Interviewer: The target is the molybdopterin synthase sulfur carrier subunit from Maricaulis: MALTIRYFAALRDRMGTAESVVDHMPGINGGGLAEWLIARDPAAEALAHPSVRLIINDEIAPRSQALQDGDTIAFCPPFSGG

The starting minibinder, our first reference, is: SPEARLMAFIREVISFVRELKKLYEKRGREETRLYKLAAKLVEEYEKYIANGKSKKHLEPVLKALREFSKVYNK

This is the structural model for those sequences.
């Protein structure tokens, strides 16, 4: 099973794609996934910014949430309300 | 100008929220609180555009944006 990763807005533009599929890595959380992506592609450095939001399986989630096989993860742009 | 930056920000948020809304509709996730707030925000923005971008029609957009942001930034 794999992880399906989506990138929204400026994060999509930086990554050069809207989606990545990567093999699941046991013991990884959302923050660890971002670090793993950065190691493979420096463009992913934007994903590590603490204000970037994660949605895991369609729910807002902290970077400390453990990932499971088949999870979908979205990296979403930071913003403050108006 | 501060006004130009606010409007650019709102347009950027709306662009993201439209994509998010579409994804949730594709996945059948319209029951989520995040979706409902996203849908309301898009609705108010469309009304604002349809009414000539008047300042009185901007206020509901800003309110909807604040409500979405509370959930999005929890």
């Amino acid at each position: 099973m794999a992880l399906t990763i989506r990138y929204f807005a400026a994060l999509r533009d930086r990554m050069g794609t809207a989606e990545s599929v990567v093999d699941h890595m046991p013991g990884i959380n959302g923050g660890g996934l971002a670090e793993w992506l950065i190691a493979r592609d420096p463009a992913a450095e934007a994903l590590a910014h603490p204000s970037v939001r994660l949605i895991i399986n369609d729910e807002i989630a902290p970077r400390s949430q453990a990932l499971q096989d088949g999870d979908t993860i979205a990296f979403c742009p930071p913003f403050s309300g108006g | 100008s501060p006004e130009a930056r606010l409007m650019a920000f709102i347009r950027e948020v709306i662009s993201f929220v439209r994509e998010l809304k579409k994804l949730y509709e594709k996945r059948g996730r319209e029951e989520t609180r995040l979706y409902k707030l996203a849908a309301k925000l898009v609705e108010e923005y469309e009304k604002y555009i349809a009414n000539g971008k008047s300042k009185k029609h901007l206020e509901p957009v800003l309110k909807a944006l604040r409500e979405f942001s509370k959930v999005y930034n929890k």

Designer: All structures and binding outcomes here are computed predictions, and none has been measured.

Interviewer: Does Phe68→Val strengthen binding to the target?

Designer: No, predicted binding gets far weaker. Both side chains reach from the binder's third helix to target Phe79, but valine probably covers that ring less well. Binder Leu34 also loses contact with target Ile60.

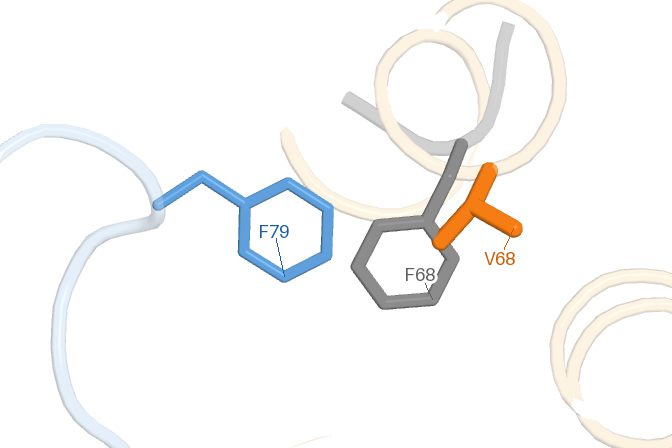
Phe68→Val beside target Phe79, with the old side chain gray, the new one orange and the target's residues blue. Only one of the repeated predictions is pictured each time, with dashes for its possible hydrogen bonds; only those that persist from model to model count as bonds in the text.

Interviewer: Is Leu34→Phe/Lys74→Trp better, worse or the same as the reference?

Designer: Far worse, by prediction. Leu34 in the second helix and Lys74 at the binder's tip both rest on target Ile60. The new design has no reliable bound structure, and neither substitution can be singled out from this result.

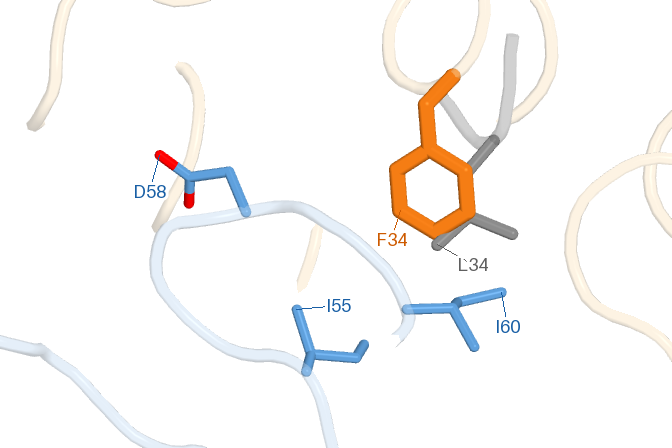
Leu34→Phe with target Ile55, Asp58 and Ile60.

Interviewer: Does Phe16→Trp leave affinity intact?

Designer: No, predicted affinity drops sharply. Phe16, in the binder's first helix, nestles among target Phe8, Cys76, Pro77 and Phe79. Tryptophan may be too bulky there, though its placement is uncertain.

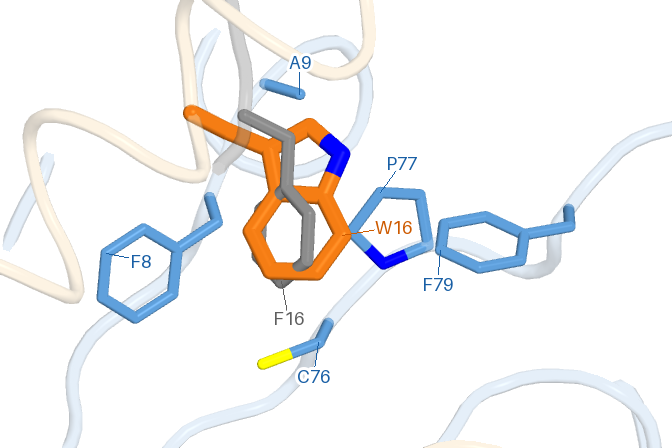
Phe16→Trp among target Phe8, Cys76, Pro77 and Phe79.

Interviewer: Does Val71→Tyr strengthen binding?

Designer: Yes, it strengthens predicted binding. In the third helix, valine only grazes target Ile60, whereas tyrosine hydrogen bonds to target Glu59. Its length and hydroxyl plausibly suit this acidic loop, and binder Leu34 also gains contact with target Ile55. This design becomes the reference.

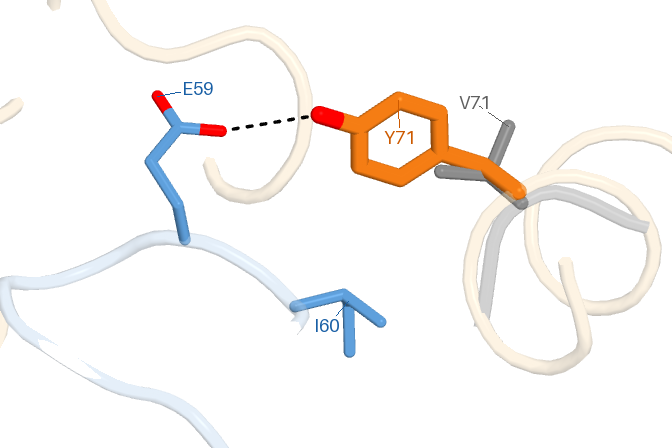
Val71→Tyr beside target Glu59 and Ile60.

Interviewer: How does Leu20→Met/Arg29→Lys compare with that reference?

Designer: It is predicted to be far worse. Leu20 in the first helix lies against target Phe8, while methionine only brushes that ring and target Ile55. In the binder's loop, lysine keeps arginine's salt bridge to target Asp58. Looser packing may matter, but either substitution could be responsible.

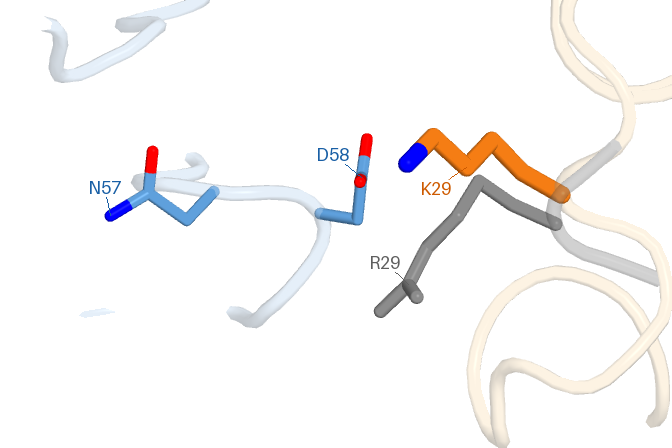
Arg29→Lys beside target Asn57 and Asp58.

Interviewer: Is affinity intact after Tyr72→Trp?

Designer: No, computed affinity falls steeply. Tyr72, in the third helix, touches target Arg53, Ile60, Cys76 and Phe79 and hydrogen bonds to the backbone of target Pro77. Tryptophan is larger and lacks the hydroxyl, so it may fit poorly, but no dependable complex emerges to show this.

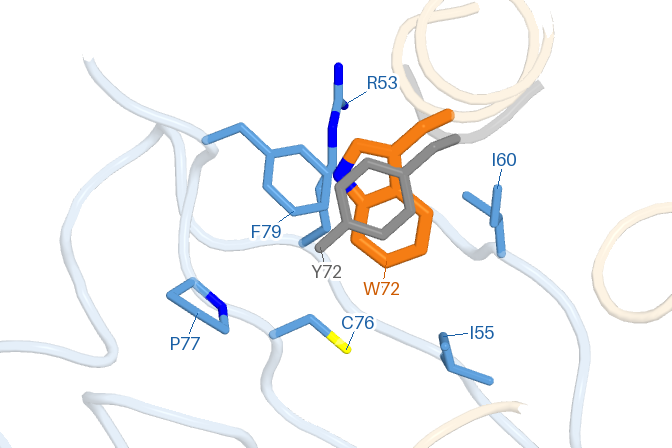
Tyr72→Trp among target Arg53, Ile60, Cys76, Pro77 and Phe79.

Interviewer: Does Phe16→Ile make binding stronger?

Designer: No, modelled binding gets much weaker, and the binder cannot be placed with confidence. Isoleucine is hydrophobic, but its branched shape probably cannot replace a flat ring between target Phe8 and Phe79.

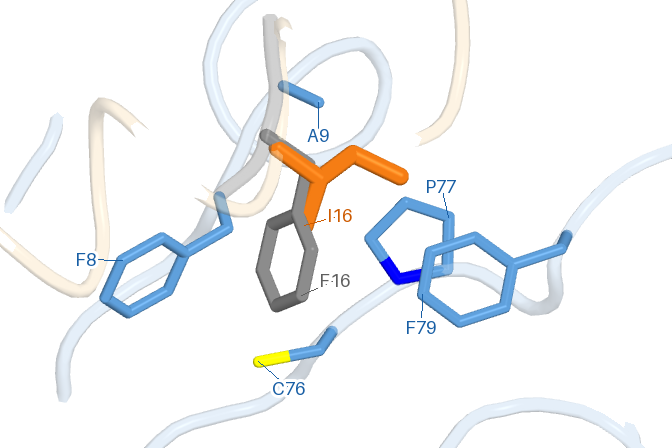
Phe16→Ile among target Phe8, Cys76, Pro77 and Phe79.

Interviewer: Is Tyr72→Glu better, worse or the same?

Designer: Far worse in the predictions, with no trustworthy bound arrangement. Although target Arg53 offers a positive charge, glutamate gives up the ring against target Ile60, Cys76 and Phe79, where burying a charge is probably costly.

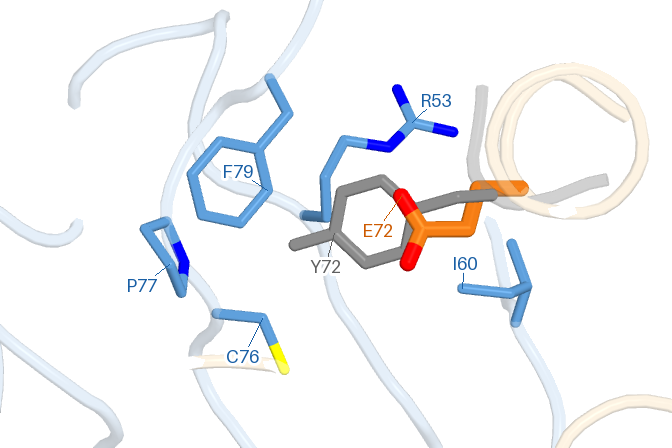
Tyr72→Glu laid onto the earlier design's pose, with target Arg53, Ile60, Cys76, Pro77 and Phe79.

Interviewer: Does Leu20→Tyr preserve affinity?

Designer: No, expected affinity drops a long way. Tyrosine keeps the contact with target Phe8, adds target Ile55 and hydrogen bonds to target Asp58. However, binder Phe16 loses target Pro77, and binder Tyr72 loses its backbone hydrogen bond to target Arg53. The larger ring may make its contacts at its neighbours' expense.

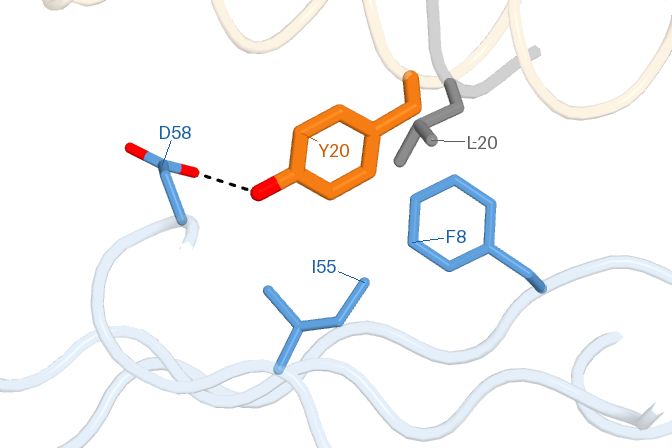
Leu20→Tyr with target Phe8, Ile55 and Asp58.

Interviewer: Does Phe16→Val strengthen binding?

Designer: No, predicted binding is far weaker. Valine still touches target Pro77 and Phe79 but no longer reaches target Phe8 or Cys76. Together with tryptophan and isoleucine, this suggests a site matched to phenylalanine's size and shape.

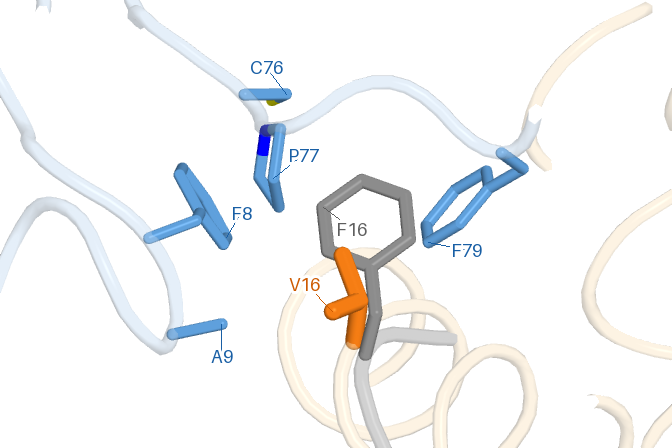
Phe16→Val among target Phe8, Cys76, Pro77 and Phe79.

Interviewer: How does Leu34→Phe alone compare with the reference?

Designer: Its computed binding is far worse. Like leucine, phenylalanine sits against target Ile55 and Ile60. But binder Leu20 loses target Phe8, and binder Arg27 comes near target Arg6, another positive charge. The added bulk may shift the binder unfavorably.

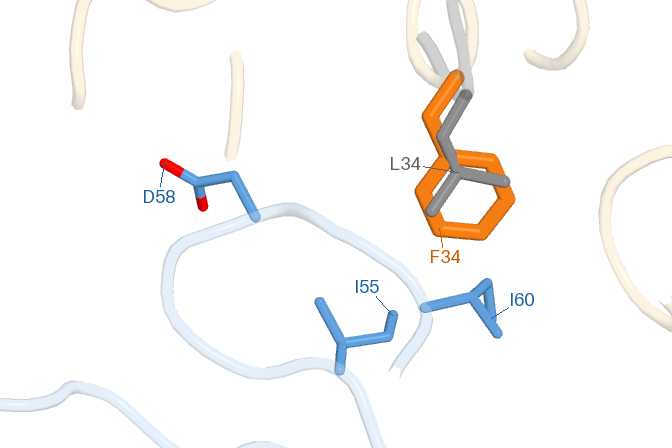
Leu34→Phe with target Ile55, Asp58 and Ile60.

Interviewer: Does Arg29→Asn leave affinity intact?

Designer: No, predicted affinity drops sharply. Asparagine still touches target Asp58, but a neutral hydrogen bond replaces the salt bridge. This suggests that the binder's loop benefits from a positive charge opposite the aspartate.

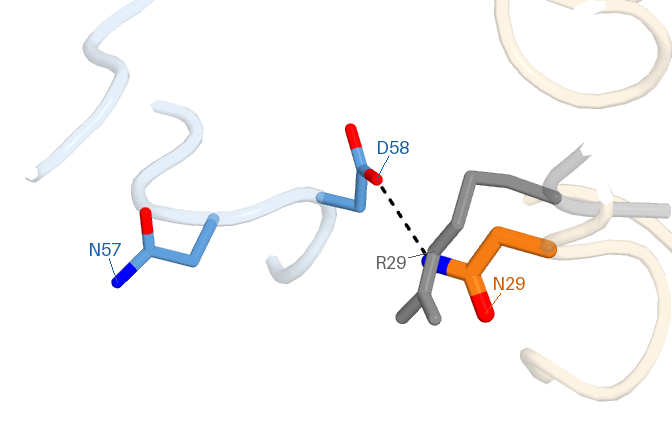
Arg29→Asn beside target Asn57 and Asp58.

Interviewer: Does Tyr24→Ile strengthen binding?

Designer: Yes, modelled binding is stronger. This first-helix position gives up a hydrogen bond to the backbone of target Asp58 but stays against that residue. Binder Thr32 now meets target Asp58 and Glu59, while binder Leu20 trades target Phe8 for Ile55. The smaller side chain may let the binder's loop settle closer. This design, which retains Tyr71, becomes the reference.

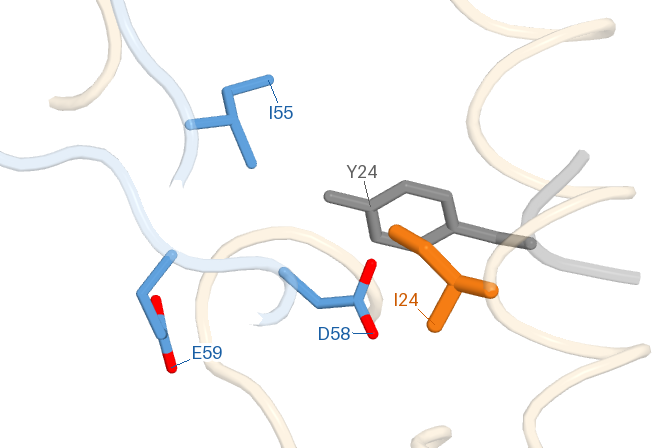
Tyr24→Ile with target Ile55, Asp58 and Glu59.

Interviewer: Is Thr32→Asn better, worse or the same as that reference?

Designer: Worse, by prediction. Where threonine simply touches target Asp58 and Glu59, asparagine hydrogen bonds to both. But binder Arg33 loses its backbone hydrogen bond to Glu59, and binder Arg29 and Leu34 lose packing against Asp58, which may outweigh the gains.

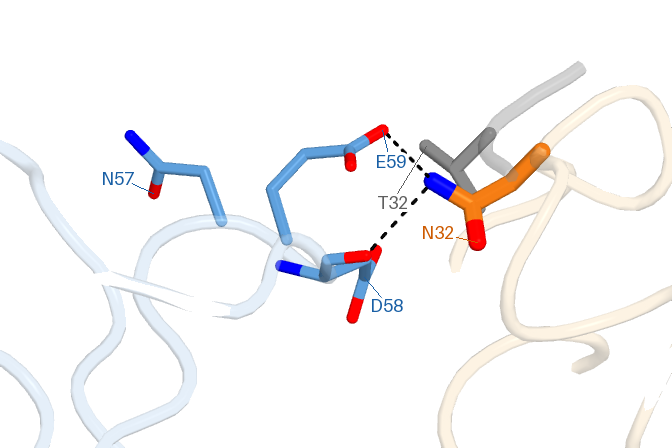
Thr32→Asn beside target Asn57, Asp58 and Glu59.

Interviewer: Does affinity hold with Tyr72→Met?

Designer: No, computed affinity drops. Methionine keeps the contacts with target Arg53, Ile60 and Cys76, but loses target Phe79 and the hydrogen bond to the backbone of target Pro77. A flexible hydrophobic chain seems to do only part of tyrosine's job.

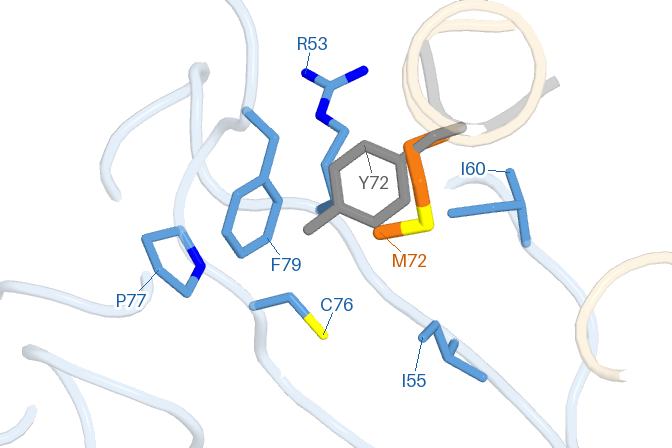
Tyr72→Met among target Arg53, Ile60, Cys76, Pro77 and Phe79.

Interviewer: Does Val13→Phe/Ser69→Leu strengthen binding?

Designer: Yes, it strengthens predicted binding. Phe13 in the first helix keeps valine's contact with target Phe79, and Leu69 in the third helix reaches the same ring, where serine has no consistent contact. Binder Ile10 and Leu65 join them, although binder Phe16 loses its contact there. A fuller hydrophobic pocket around Phe79 is a plausible reason, but neither substitution can take the credit alone. Both carry into the new reference.

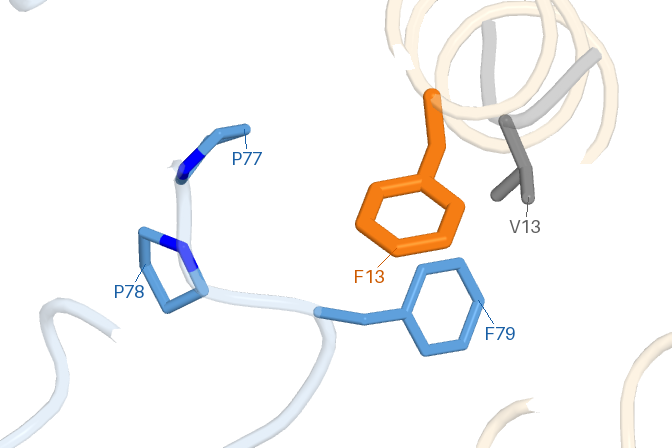
Val13→Phe beside target Pro77, Pro78 and Phe79.

Interviewer: How does Phe13→Leu/Thr32→Ile compare?

Designer: It is predicted to be worse. Leucine still meets target Phe79, and isoleucine rests against target Asp58, which threonine only skims in the reference. Other binder residues gain contact with Phe79, but binder Ile10 and Leu65 lose it. The cost could come from the rearranged pocket, a nonpolar group beside the aspartate, or both.

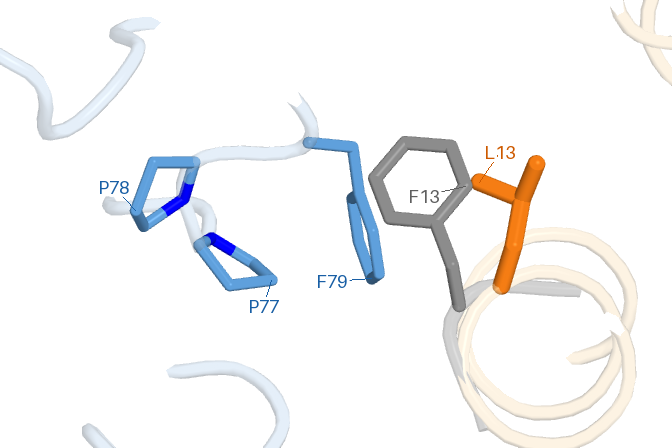
Phe13→Leu beside target Pro77, Pro78 and Phe79.

Interviewer: Does Tyr72→Phe leave affinity intact?

Designer: No, predicted affinity falls steeply. The ring keeps its contacts with target Arg53, Ile60 and Cys76 and even adds target Phe79. Without the hydroxyl, however, the hydrogen bond to the backbone of target Pro77 disappears, which suggests that this bond matters a great deal.

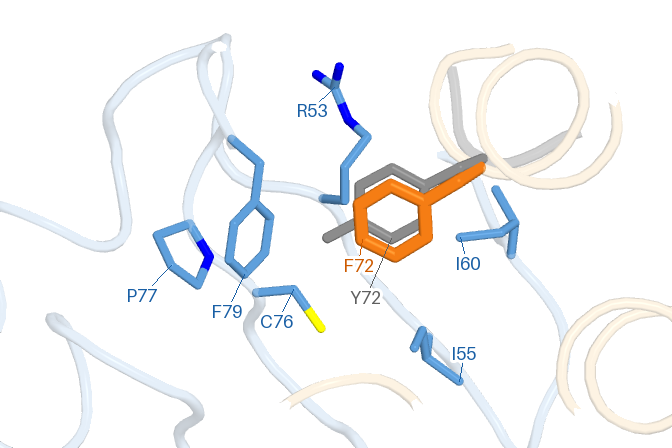
Tyr72→Phe among target Arg53, Ile60, Cys76, Pro77 and Phe79.

Interviewer: Which design is best overall?

Designer: The one carrying Val13→Phe/Tyr24→Ile/Ser69→Leu/Val71→Tyr. It is predicted to bind far better than the start, with a confidently modelled interface. Its sequence is: SPEARLMAFIREFISFVRELKKLIEKRGREETRLYKLAAKLVEEYEKYIANGKSKKHLEPVLKALREFLKYYNK

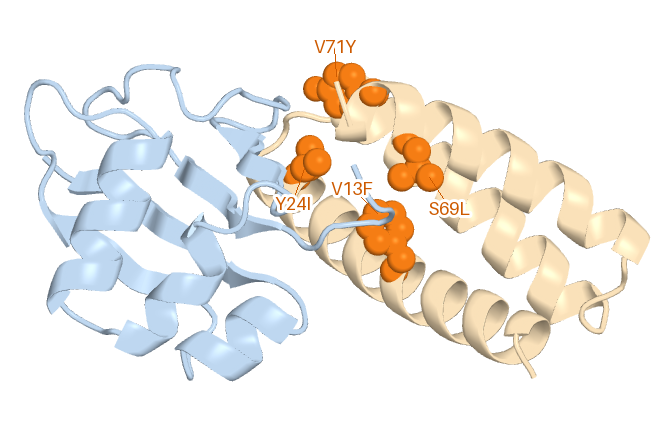
The whole final complex, with the target pale blue, the binder pale orange and the side chains that differ from the start as orange spheres.

Interviewer: What does this target want from a binder?

Designer: The predictions favor two specific aromatic anchors on the binder. Phe16 lies against target Phe8, Cys76 and Pro77, and Tyr72 combines packing on target Arg53, Ile60 and Cys76 with a hydrogen bond to the Pro77 backbone. They also favor a hydrophobic pocket around target Phe79, formed by binder Phe9, Ile10, Phe13, Leu65 and Leu69.

Along the target's acidic loop, the preferred binder has a compact isoleucine at 24, threonine at 32 and tyrosine at 71, which in the best design touches target Ile60 and hydrogen bonds to its backbone. Binder Arg27 and Arg29 form salt bridges with target Asp58, and elsewhere binder Glu19 pairs with target Arg12.

The predictions argue against replacing either anchor, neutralizing binder Arg29, or enlarging binder Leu20 or Leu34 into aromatic residues. They also disfavor adding a hydrogen bond when it costs neighbouring residues their contacts.